User: The target is methylated-DNA--protein-cysteine methyltransferase from Candida albicans.

Target sequence: MSNLYYTVFDTDVCTVLLVLTLNGFVCYASLGKPAIELKGIMAKDFSSLPYQLKPLSTMTGDKIEIDKSVEKFKLLVETPSVSQDIKTELLFGTPLQRKVWKELVKIPAGQTRTYKELADLLGTHSRVIGNCCGANRIAVLIPCHRVVGANNKLTGYRWGKSYKEYLLKQEGIGI

Starting nanobody: EVQLVESGGGLVQPGGSLRLSCAASGFTFEYRFMSWVRQAPGKGLEWIGRIGFAGETEYNPSLESLVTISRDNSKNTLYLQMNSLRAEDTATYYCARSKRGEDASPLELYFDVWGQGTTVTVSS

All structures and binding outcomes here are computed predictions, not measurements.

Numbering sequentially along each chain, what does the binder edit T28->D do?

Reply: The modelled interface is essentially unchanged, so the starting design remains the parent, the design on which edits are made. Neither threonine nor aspartate at this CDR1 position keeps in contact with the target.

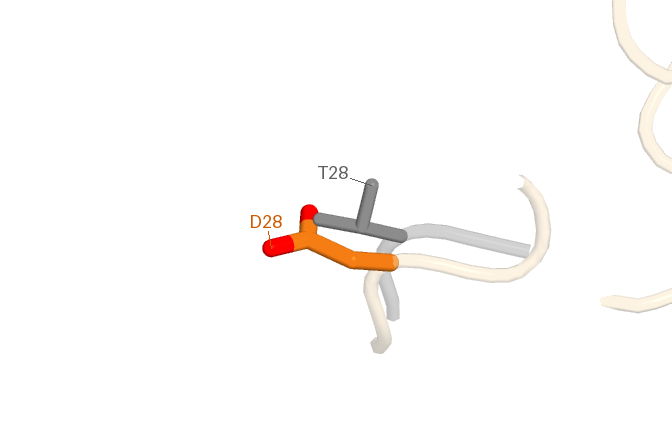
T28->D, with no target residue near enough to draw; close-ups show old side chains in gray, new ones in orange and target residues in blue. These views use one predicted model apiece and draw its polar contacts as dashes; some don't hold up in repeat predictions, and the text doesn't count them.

User: What about E56->A + R100->H?

Reply: The modelled interaction gets much weaker, and the edits are dropped. In the parent, CDR2's E56 hydrogen-bonds to target Y163, while CDR3's R100 lies against target T11 and D12 and forms salt bridges with E71 and E78. Alanine cannot make that hydrogen bond, and histidine is short and mostly neutral. Either loss could matter, but the variant has no reliable placement to inspect.

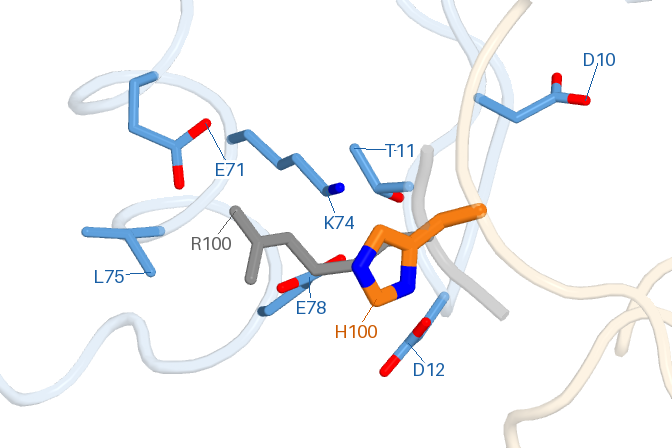
R100->H near target D12, E71 and E78.

User: And F33->I + R100->K?

Reply: The modelled interface deteriorates, so the parent stays. CDR1's F33 rests against target V13 and C14, a patch that branched isoleucine may cover less well. Lysine keeps the charge at position 100 but lacks arginine's broad hydrogen-bonding group. The binding geometry becomes uncertain, and the two effects cannot be separated.

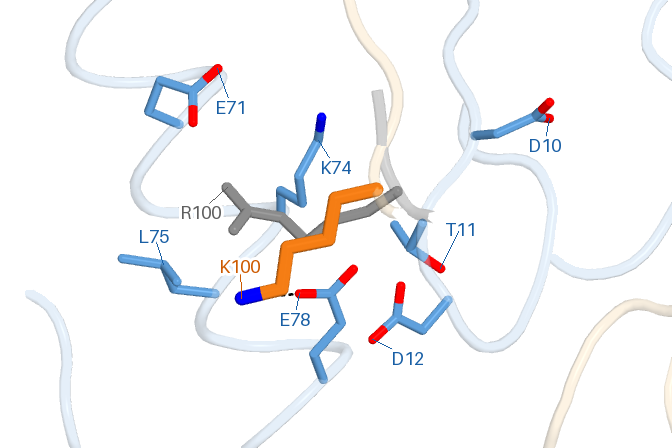
R100->K beside target D12, E71 and E78.

User: What does R100->Y do alone?

Reply: It weakens the modelled interaction and is discarded. No dependable arrangement of the complex emerges. This step isolates position 100, and together with the histidine and lysine variants it suggests that this acidic patch favors arginine's combination of charge, reach and hydrogen bonding.

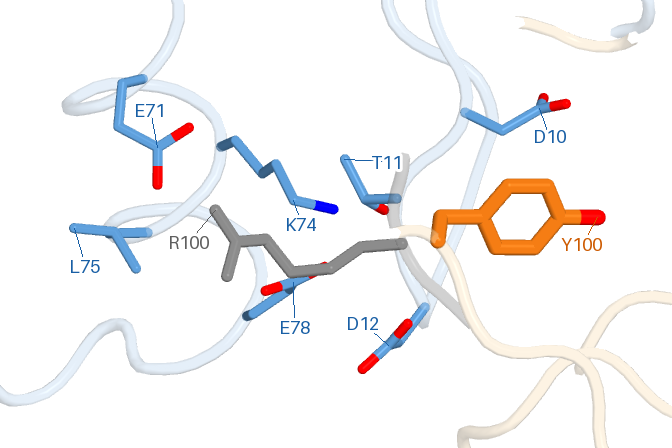
R100->Y with target T11, D12, E71 and E78.

User: How does A54->P + K99->R fare?

Reply: The modelled interface improves, making this the new parent. In CDR2, alanine touches target Y163, whereas proline touches both S162 and Y163. The neighboring binder F53 gains a backbone hydrogen bond to Y163, so the rigid ring may settle the loop against this helix. In CDR3, residue 99 only grazes target D12 before and after.

Some contacts disappear, including the hydrogen bonds from binder F33 to target D12 and from binder E56 to target Y163. Neither edit can take the credit alone.

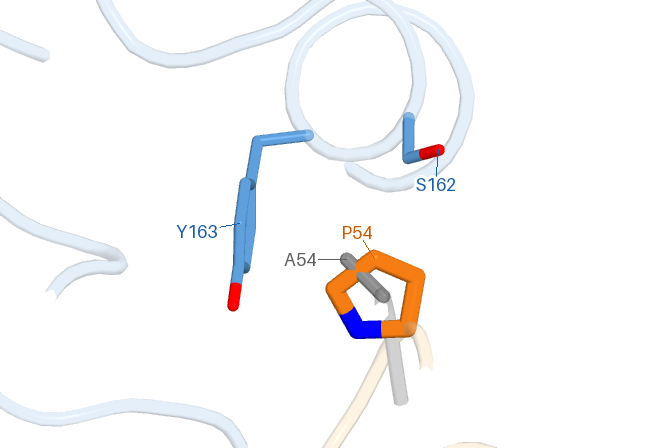
A54->P beside target S162 and Y163.

User: What happens with P54->A + E102->I?

Reply: The modelled interaction gets weaker, and neither edit is kept. Alanine gives up the contact with target S162, and binder F53 loses its hydrogen bond to target Y163. CDR3's residue 102 has no lasting contact as glutamate or isoleucine, though an indirect effect on its loop remains possible.

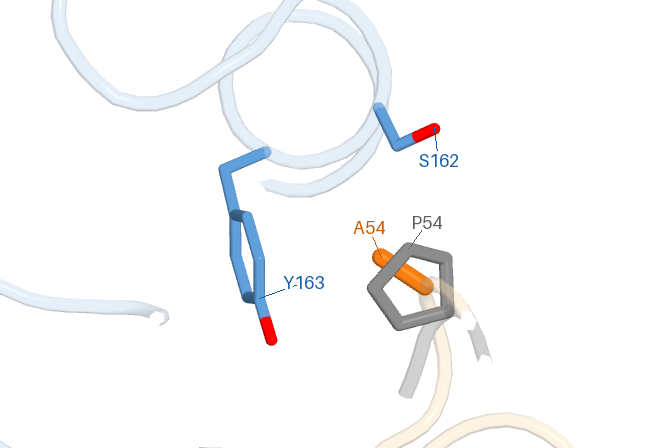
P54->A next to target S162 and Y163.

User: And the step with F33->N + P54->S?

Reply: This pair makes the modelled interface deteriorate sharply, and the parent stands. The aromatic ring against target V13 and C14 and the proline against S162 and Y163 both give way to small polar groups. Lost nonpolar packing is a plausible cause, although the variant cannot be placed with confidence.

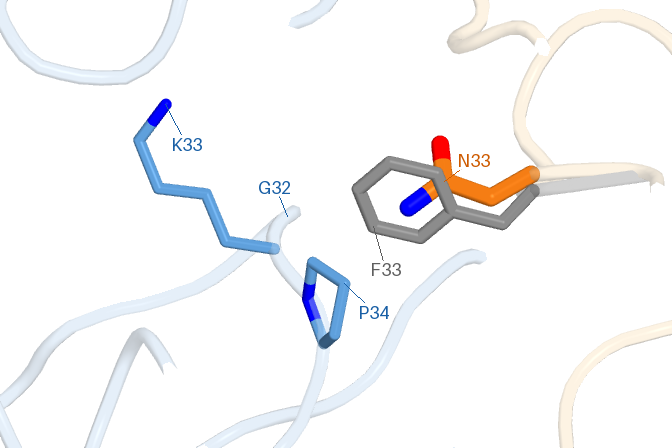
F33->N with target G32, K33 and P34, the old binder overlaid on the new pose.

User: What comes of E56->D?

Reply: A weaker modelled interaction, so glutamate stays. E56 has no persistent contact in this parent, and the shorter aspartate merely brushes target G32. Elsewhere, binder R100 stops packing against target E78, but the local contacts do not explain the result.

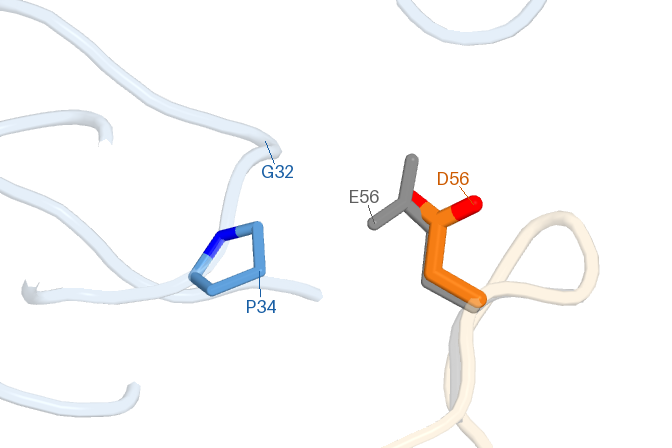
E56->D near target G32 and P34.

User: How about R50->Y + P54->V?

Reply: The modelled interface deteriorates greatly, and both edits are set aside. In the parent, CDR2's R50 forms a salt bridge with target D10 and a hydrogen bond to T15. Tyrosine cannot supply that charge, while valine removes proline's backbone constraint beside target S162 and Y163. Either may contribute, and there is no trustworthy geometry for the new side chains.

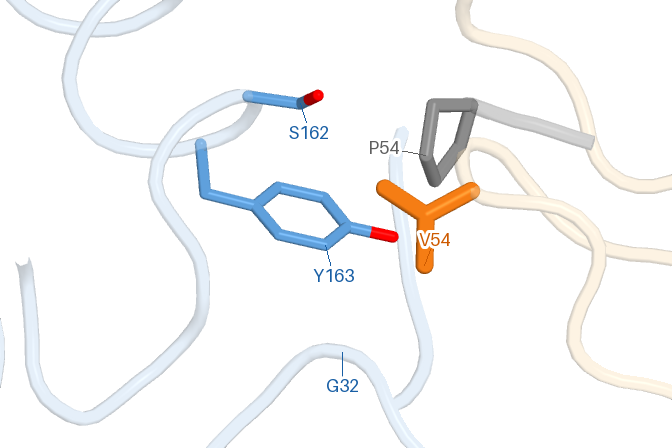
P54->V with target G32, S162 and Y163.

User: What does L109->D do?

Reply: The modelled interaction gets stronger, and this design becomes the parent. Neither residue at this CDR3 position holds a contact with the target, so the effect is probably indirect, perhaps through loop shape. Binder R99 gains a hydrogen bond to the backbone of target D10 and packing against T11, while binder F33 trades target V13 for D10. Binder R100 loses its contact with target T11 and its salt bridge to E71.

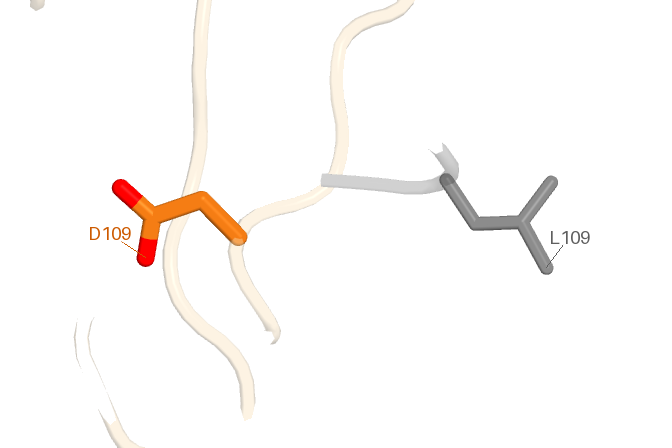
L109->D, with the old binder overlaid on the new pose and no target residue close enough to show.

User: And R99->K on that parent?

Reply: The modelled interface deteriorates slightly, so arginine is retained. Lysine preserves the salt bridges with target D12 and E78 and lies along D10, T11 and D12, but lacks the hydrogen bond to D10's backbone. The small difference suggests that positive charge does most of the work here.

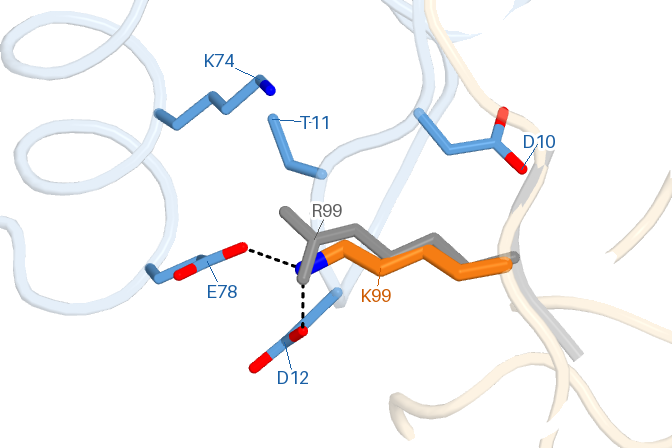
R99->K among target D10, T11, D12, K74 and E78.

User: What is the result of S105->G + L107->G?

Reply: The modelled interface improves, and both glycines are carried forward. Neither CDR3 position engages the target steadily, before or after. Binder R99 no longer sits close to the like charge of target K74. Glycine's flexibility may let the loop settle more comfortably, but the contacts say little, and neither edit is tested alone.

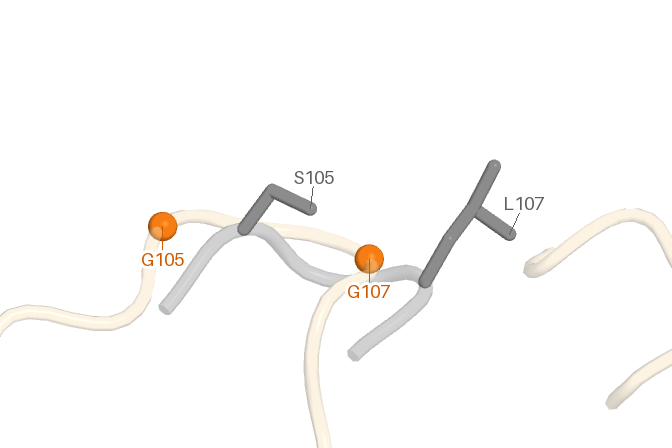
S105->G + L107->G, with no target residue within drawing range.

User: What about E102->R?

Reply: The modelled interaction grows stronger, giving a new parent. Glutamate 102 lies near target D67 by this stage, putting two negative charges together. Arginine forms a salt bridge with D67 instead and also rests against target L56. Turning repulsion into attraction likely explains the gain, even though binder R99 loses its hydrogen bond to the backbone of target D10.

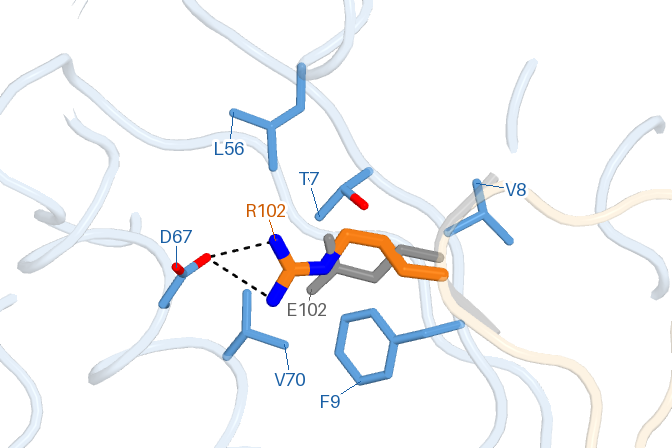
E102->R near target F9, L56, D67 and V70.

User: And P54->A + R99->K?

Reply: The modelled interface holds about level, and the parent is kept. Alanine loses target S162, and lysine only skims target D10 where arginine makes salt bridges with D12 and E78. Meanwhile, binder F33 gains packing against target V13 and T15, and binder R50 gains a hydrogen bond to T15. These may compensate, and neither P54 nor R99 appears indispensable in this setting.

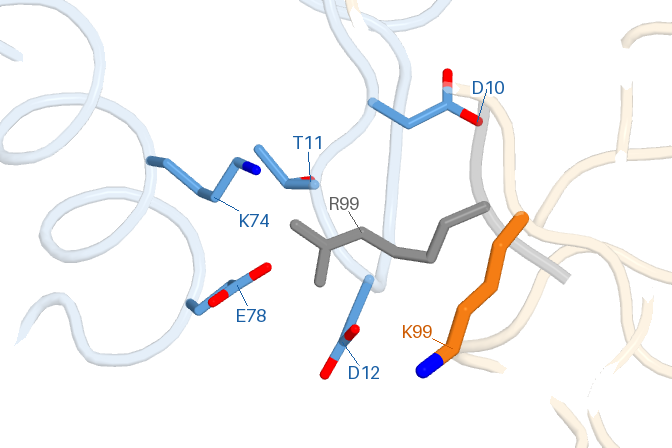
R99->K shown with target D10, D12, K74 and E78.

User: Which design comes out best overall?

Reply: The one carrying A54->P + K99->R + E102->R + S105->G + L107->G + L109->D. Its modelled interaction is far stronger than the starting design's, and its interface is predicted with confidence.

Final sequence: EVQLVESGGGLVQPGGSLRLSCAASGFTFEYRFMSWVRQAPGKGLEWIGRIGFPGETEYNPSLESLVTISRDNSKNTLYLQMNSLRAEDTATYYCARSRRGRDAGPGEDYFDVWGQGTTVTVSS

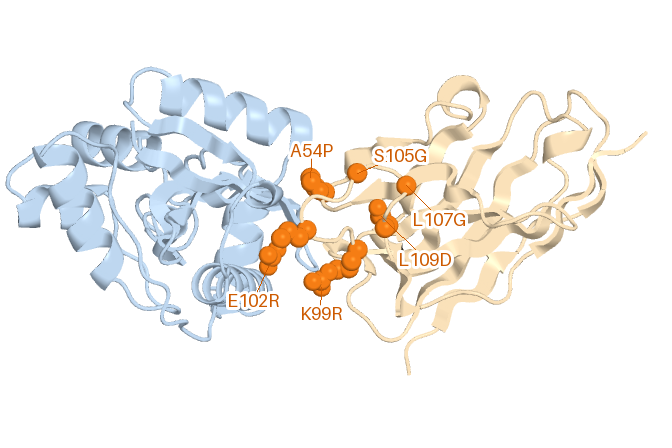
The whole final complex, with the target in pale blue, the binder in pale orange and side chains that differ from the start as orange spheres.

User: What does this target want from a binder?

Reply: The predictions favor positive side chains facing its acidic residues. Binder R50 pairs with target D10, R32 with D12, R99 with D12 and E78, and R102 with D67. Lysine costs little at binder position 99. Arginine is favored at 100, although its replacements are tested only on the starting design. In the final model, binder R100 and D103 make backbone-to-backbone hydrogen bonds with target D10 and V8, respectively.

Aromatic and compact nonpolar residues supply the packing. Binder F33 covers target D10 and C14, and binder Y31 meets target V13 and Y166. Binder F53 and P54 sit against the target helix at S162 and Y163, with alanine tolerated at 54 in one pairing. Away from direct packing, the predictions favor the glycine pair at binder 105 and 107 and aspartate at 109, despite its closeness to target D10.

They disfavor a negative charge facing target D67, replacing binder R100, and shortening binder E56 to aspartate. Losing binder F33 or R50 also looks risky, though that evidence comes only from paired edits.